# Designing a nanobody against ADP-ribose pyrophosphatase YjhB

The target is ADP-ribose pyrophosphatase YjhB, a NUDIX family protein from Actinomycetes.

Target sequence: MAPVPSMSRSRYAGVLAHHDDKVVLVYEEYPRWGGPYWNIPSGRIEDHETPFEGACRELAEETGLVVATADLVLHGTAAVTGAVTVSRVWNFTVDVVDPTLHVRDPDGLIQEARWFPVEEASRLLHELPYRPLSEPSVAVLTRQAQPGAHWAYSDPEAEPVVTYPHG

Starting nanobody, numbered sequentially rather than by an antibody scheme: QVQLVESGGGLVQAGGSLRLSCAASGFPFSVWRMEWYRQAPGKEREGVAKDLGRGHGTRYADSVKGRFTISRDNAKNTVYLQMNSLKPEDTAVYYCNVDDDTIPGAGLSYWGQGTQVTVSA

Predicted structure:
Amino acid sequence: MAPVPSMSRSRYAGVLAHHDDKVVLVYEEYPRWGGPYWNIPSGRIEDHETPFEGACRELAEETGLVVATADLVLHGTAAVTGAVTVSRVWNFTVDVVDPTLHVRDPDGLIQEARWFPVEEASRLLHELPYRPLSEPSVAVLTRQAQPGAHWAYSDPEAEPVVTYPHG
Amino acid sequence: QVQLVESGGGLVQAGGSLRLSCAASGFPFSVWRMEWYRQAPGKEREGVAKDLGRGHGTRYADSVKGRFTISRDNAKNTVYLQMNSLKPEDTAVYYCNVDDDTIPGAGLSYWGQGTQVTVSA
């Protein structure tokens, strides 16, 4: 009898960073989808980090933008249940004073970082072929979600349950 | 497709050294987190050493700190475990592991077949 697979748990942070009515996106390679796509700066939170610390680190690594954890506003969260993983996502916003971009991950999957007007960023994020990456970010950018939204994806291919657990 | 093949195991006297290799293919080798695990007879599989990828560092189980070193060779797509000052309690099957953990809710974990290490008194 094959052993029953255990669910892996992981934590991710994403950042909508704004400057002068633009938002920064990164052009990231996704091998499982056959090419790069524009996404918000994001990545895995390390075991010893808070979500705020992970968000600042990923923003700096992927774009060169440096912010303090106190500058981040937690706008929403998500829970994504896949076949073998359960992932928690913390999505932040921040207003950035110095918009200078430098990609610090030259051997990784980030090819470029660039500022976009919000409407163009929304269109680019819709091109992601994975609902849990695109839907929460677009909802924030287009003001379709209020602060404090929690997005529960019991299946990444299905409609999420969106709630406001803190009001 | 992801493939992991371990080699370099064998029989060694206590105090000796071995170097394990894990030949890898089918994924962005330099980016993904890679680990060595081991499983001794009658015990649960335990993590031994981890390379976080992207130059973000390494982590070790307390029982092997200072004796074992994980490293990567990106040119050869190979992860190594250098094991020094071996003890009989290091006797186990050693497994290489990689996680594709870049996409929330879509993580996958891949394992090699293992290589036996036996440390005699």

Every structure and binding effect described here is a computed prediction, not a measurement.

1. What does G105M do to the binder's CDR3 loop, where the glycine backbone hydrogen-bonds to target S87 and T85? The candidate is predicted to bind worse than the starting design, which remains the incumbent. The methionine cannot be placed reliably, so its contacts are unknown. Perhaps the loop, with its present sequence, has trouble accommodating a side chain here.

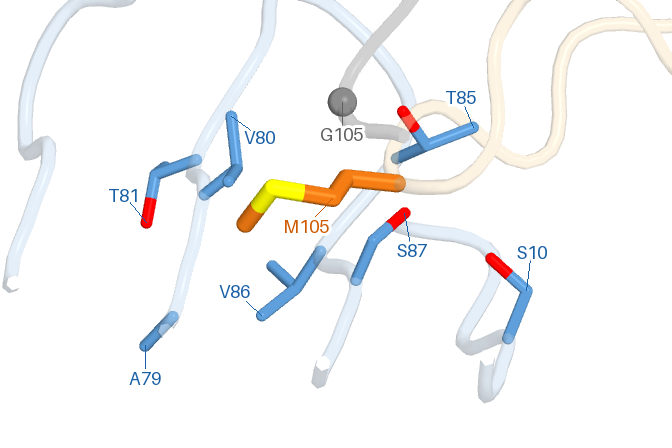
G105M overlaid on the incumbent's pose near target T85 and S87, with the old residue in gray, the new one in orange and the target in blue. Here and below, any dashes link polar atoms that lie close in one sampled model; only those that persist from model to model count as bonds in the text.

2. Does L108I matter, given that this CDR3 leucine rests against target R32? Predicted binding is essentially unchanged, and the leucine stays. Isoleucine leans on the same arginine, suggesting that either branched hydrocarbon serves.

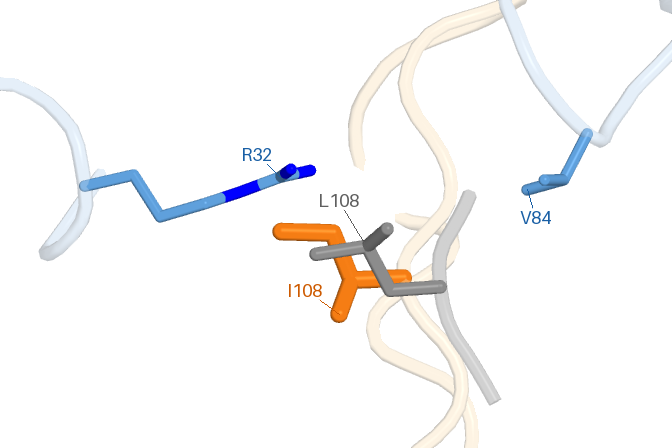
L108I beside target R32 and V84.

3. How does I103P + P104G + G105S fare in the middle of CDR3? Binder I103 lies against target Y30, W33 and Y130, P104 meets Y12, V89 and L133 and hydrogen-bonds to Y130, and G105 bonds to T85 and S87. Predicted binding is reduced. No dependable binding position emerges, but trimming nonpolar side chains while shifting the proline plausibly disturbs both packing and loop shape.

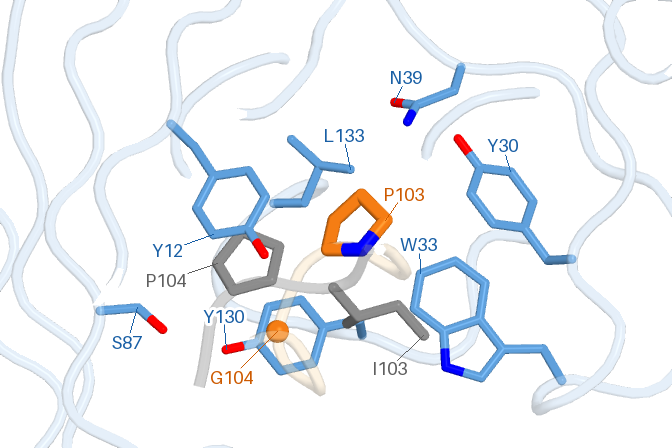
I103P and P104G among target Y12, Y30, W33 and Y130.

4. What about the aromatic set D100Y + I103F + P104W? Binder D100 forms a salt bridge with target R32, while I103 and P104 sit against the target's aromatic and aliphatic side chains. This candidate is predicted to bind far worse, and its placement is uncertain. Lost charge and added bulk are both possible causes.

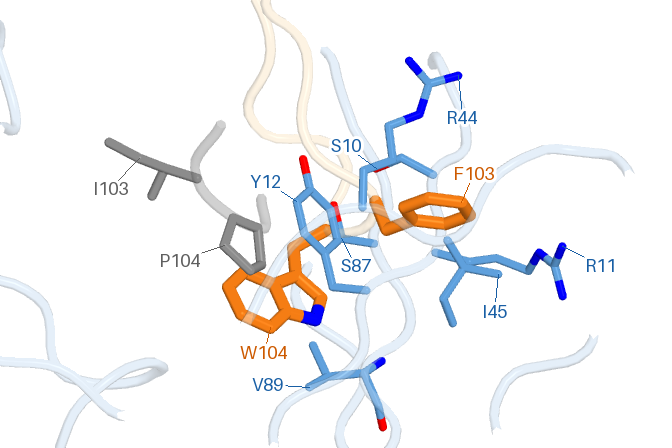
I103F and P104W overlaid on the incumbent's pose, near target Y12, R44 and V89.

5. Does D100E, which lengthens the binder acid paired with target R32, make a difference? Predicted binding stays about level, so the incumbent stands. Glutamate keeps the salt bridge, binder I103 gains contact with target R32, and framework W111 reaches target P5. Either length of acid seems acceptable beside this flexible arginine.

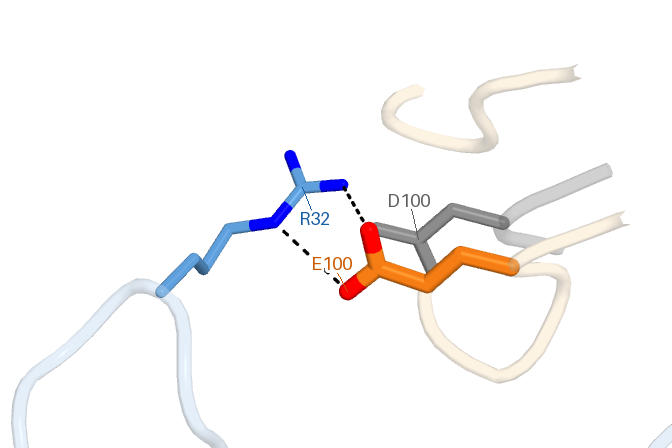
D100E next to target R32.

6. What happens with S30K + R54K, in CDR1 and CDR2? Binder S30 only grazes target D107, and R54 brushes E62, D105 and L109. Predicted binding is improved, making this the new incumbent. K30 now packs against target D107, while K54 makes only glancing contact with E58, E62 and D107. A long, positive side chain at position 30 plausibly suits this acidic patch, though either mutation could be responsible.

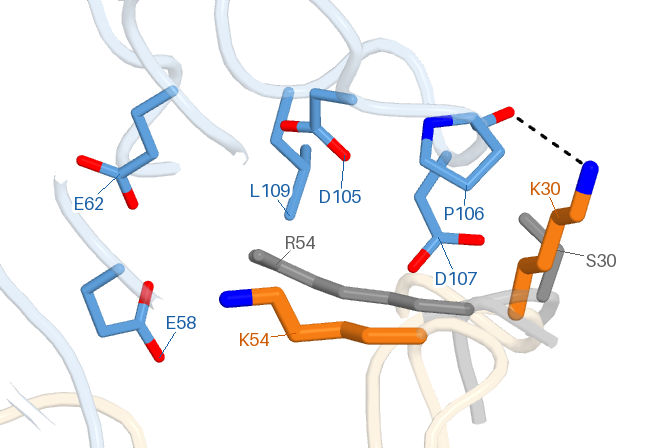
S30K and R54K near target E58, E62, D105 and D107.

7. How does the binder respond to G53A + G105M + G107P? G53 in CDR2 has no consistent target contact, while the backbones of G105 and G107 hydrogen-bond to target S87 and T85, respectively. The candidate is predicted to bind better, and all three mutations carry forward. M105 settles among target A78, V80, S87, R88, V89, P132 and L133, with backbone hydrogen bonds to S87 and Y130. Binder P107 rests on T85, A53 still has no regular partner, and P104 gives up its contacts with target V89 and Y130. Methionine appears to fill a largely nonpolar pocket. Since G105M alone lowers predicted binding, its fit probably depends on the accompanying mutations, perhaps through proline shaping the loop.

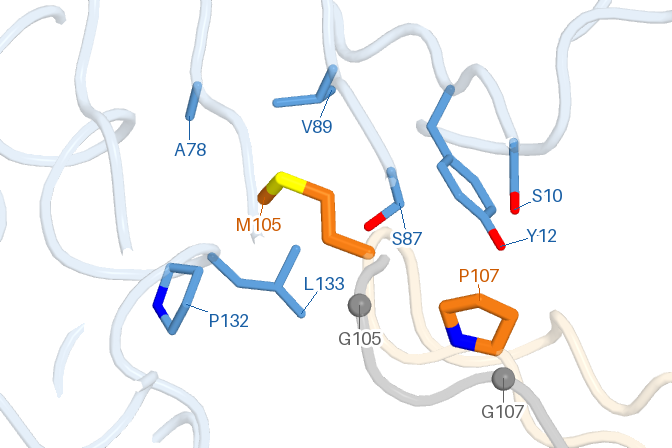
G105M and G107P with target A78, S87, V89, P132 and L133.

8. What follows from D100G + P104G? Binder D100 holds target R32 through a salt bridge and a backbone hydrogen bond, and P104 touches Y12 and L133. Predicted binding is sharply reduced, with no trustworthy arrangement of the complex. Glycines remove the charge and the ring, and probably leave CDR3 too floppy as well.

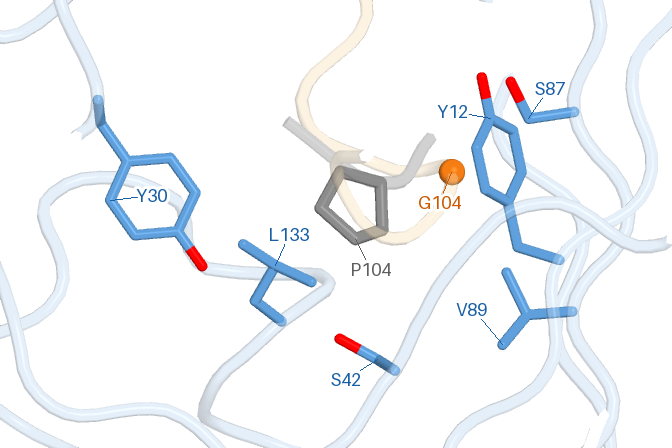
P104G near target Y12, V89 and L133.

9. What is the effect of T102G + I103F, where binder T102 meets target L109 and I103 nestles against Y30, R32 and W33? The result is predicted to bind much worse than the incumbent. The new contacts cannot be established. Glycine may loosen the loop, or the phenyl ring may be too large for the isoleucine's place.

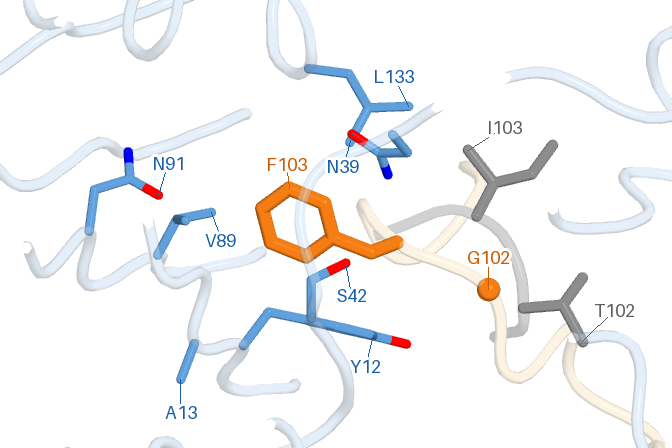
T102G and I103F with target Y12, N39, S42 and V89.

10. How do the larger side chains of D101E + T102R + P104Y compare? Binder D101 touches target Y12 and forms a salt bridge with R44, T102 lies on L109, and P104 contacts Y12 and L133. Predicted binding falls steeply, and the binder's position is unresolved. Position 101 keeps its charge, so crowding, an altered backbone or the added positive charge are reasonable suspects.

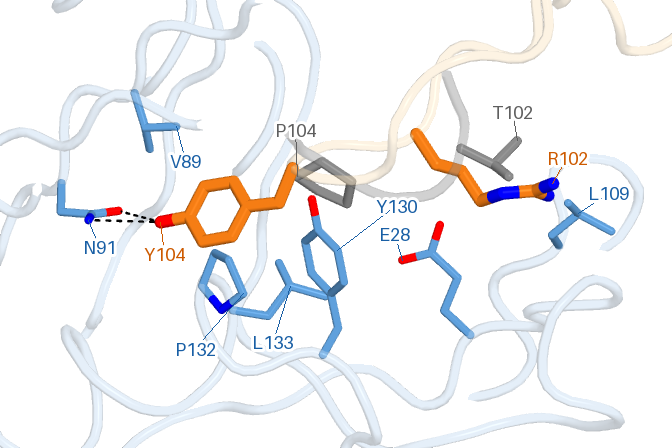
T102R and P104Y near target E28, L109, Y130 and L133.

11. Does anything change with D99E, at a CDR3 aspartate that has no lasting contact with the target? This candidate is predicted to bind better and becomes the incumbent. E99 forms a salt bridge with target R44, so the extra methylene probably brings the acid within reach. Binder D101 stops packing against R44 but retains its own salt bridge there, and H56 in CDR2 gains packing and a hydrogen bond with target R57.

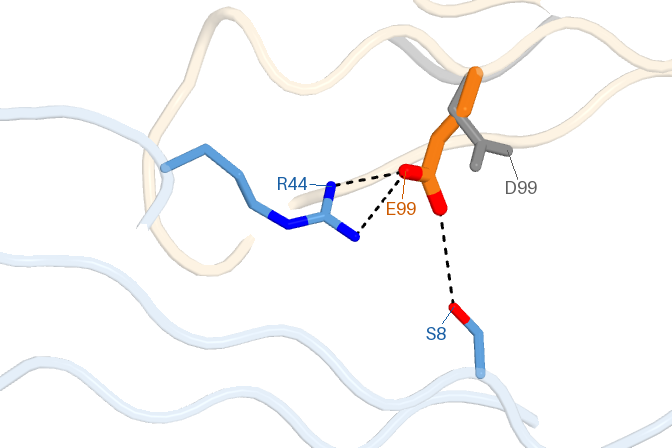
D99E beside target R44 and S8.

12. Where does K54R + M105Y lead? Binder K54 skims target D107, and M105 occupies the pocket that includes A78, V80, V89 and L133. Predicted binding is greatly reduced, even though R54 gains a salt bridge with target D107. Y105 touches target Y12, V80, V89, P132 and L133 but loses the packing against A78, S87 and R88. A rigid ring may follow the pocket less well than flexible methionine, although the arginine could share the blame.

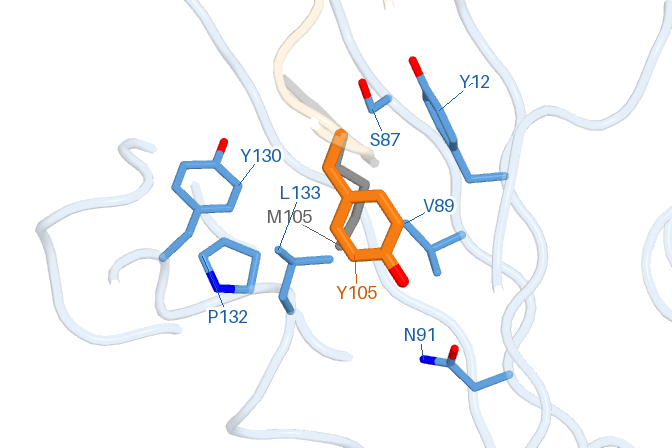
M105Y among target Y12, V89, P132 and L133.

13. And K54R + E99D + M105Y, which changes the same light contact and pocket residue while shortening the binder acid paired with target R44? It too is predicted to bind far worse than the incumbent. This time there are no reliable contacts to read, which would fit the additional loss of the E99 salt bridge without proving it.

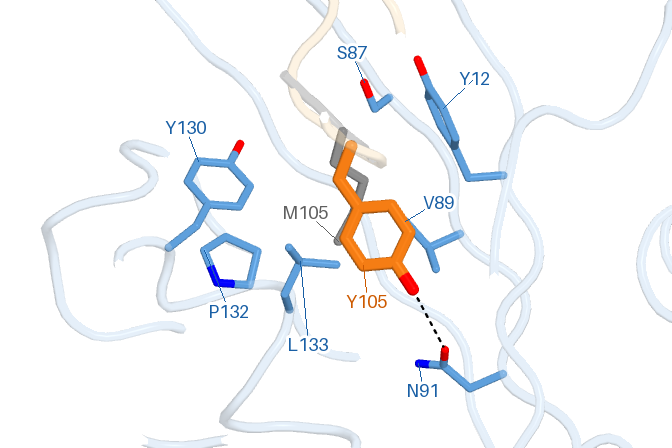
M105Y with target Y12, S87, Y130 and L133.

14. What comes of K30R + L52N, given that binder K30 lies against target D107 and L52, in CDR2, against E46? The candidate is predicted to bind worse. R30 keeps the packing and adds a hydrogen bond to the D107 backbone, while N52 exchanges packing for a hydrogen bond to E46. These contacts do not clearly explain the decline, though exposed hydrogen bonds often add little because water competes for them.

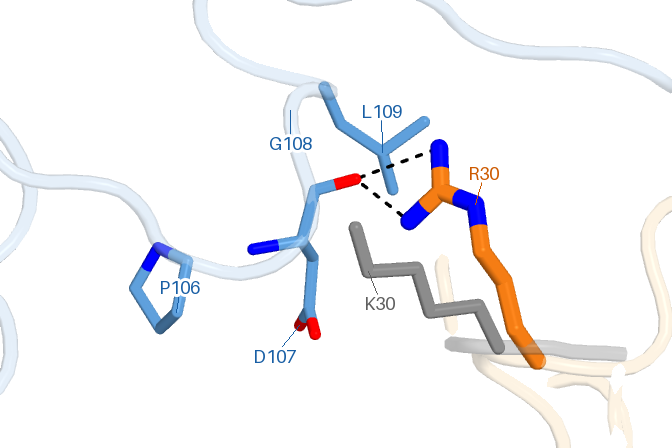
K30R by target P106, D107, G108 and L109.

15. How does D101E + P104N + L108Y turn out? In the incumbent, D101 engages target Y12 and R44, P104 sits on Y12 and L133, and L108 leans on R32. Predicted binding is heavily reduced, and no well-defined complex results. Swapping proline for polar asparagine may cost both shape and nonpolar contact, but the three effects cannot be separated.

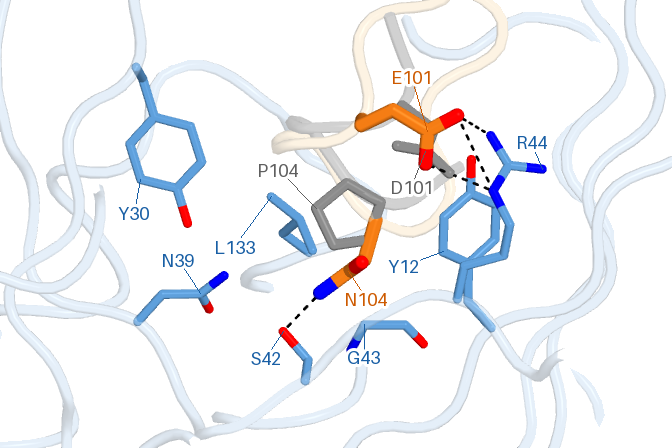
D101E and P104N near target Y12, R44 and L133.

16. What does D100R do, reversing the charge of the binder residue paired with target R32? This candidate is predicted to bind far worse. Its geometry is uncertain, but replacing a salt bridge with neighboring positive charges is a likely cause, consistent with glutamate being tolerated here.

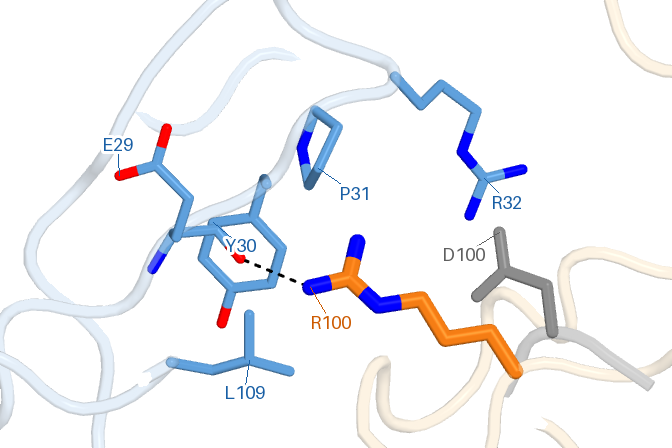
D100R near target Y30, P31 and R32.

The best design overall is candidate 11, which carries S30K + G53A + R54K + D99E + G105M + G107P. It is predicted to bind far better than the starting nanobody, with moderate confidence in the modelled interface.

Final sequence: QVQLVESGGGLVQAGGSLRLSCAASGFPFKVWRMEWYRQAPGKEREGVAKDLAKGHGTRYADSVKGRFTISRDNAKNTVYLQMNSLKPEDTAVYYCNVEDDTIPMAPLSYWGQGTQVTVSA

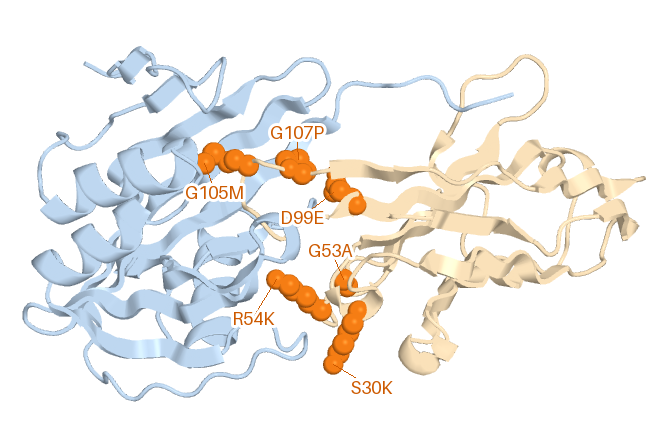
The whole final complex, with the target in pale blue, the binder in pale orange and the side chains that differ from the start as orange spheres.

So what does this target want from a binder? The predictions favor a CDR3 that offers acids to the target's arginines. Binder E99 and D101 pair with target R44, and D100 pairs with R32. Position 99 does better with the reach of glutamate, whereas position 100 accepts either acid.

They also favor moderately sized nonpolar residues further along that loop: I103 against target Y30, R32 and W33, P104 against Y12 and L133, and leucine or isoleucine at 108 against R32. Binder M105 suits the target pocket around V80, V89 and L133, but is favored only in designs that also carry A53 and P107.

Outside CDR3, the preferred design has lysines at 30 and 54 near target D107, and leucine at 52 against E46. Binder K50 pairs with target D47, H56 hydrogen-bonds to E46, R57 and E61, and framework R45, Y95 and W111 touch target P3, although no candidate tests these residues.

The clearest thing to avoid, according to the predictions, is a positive charge at binder position 100. Combinations that replace I103 or P104, or that pair Y105 with R54, also consistently reduce predicted binding, even when a new salt bridge appears.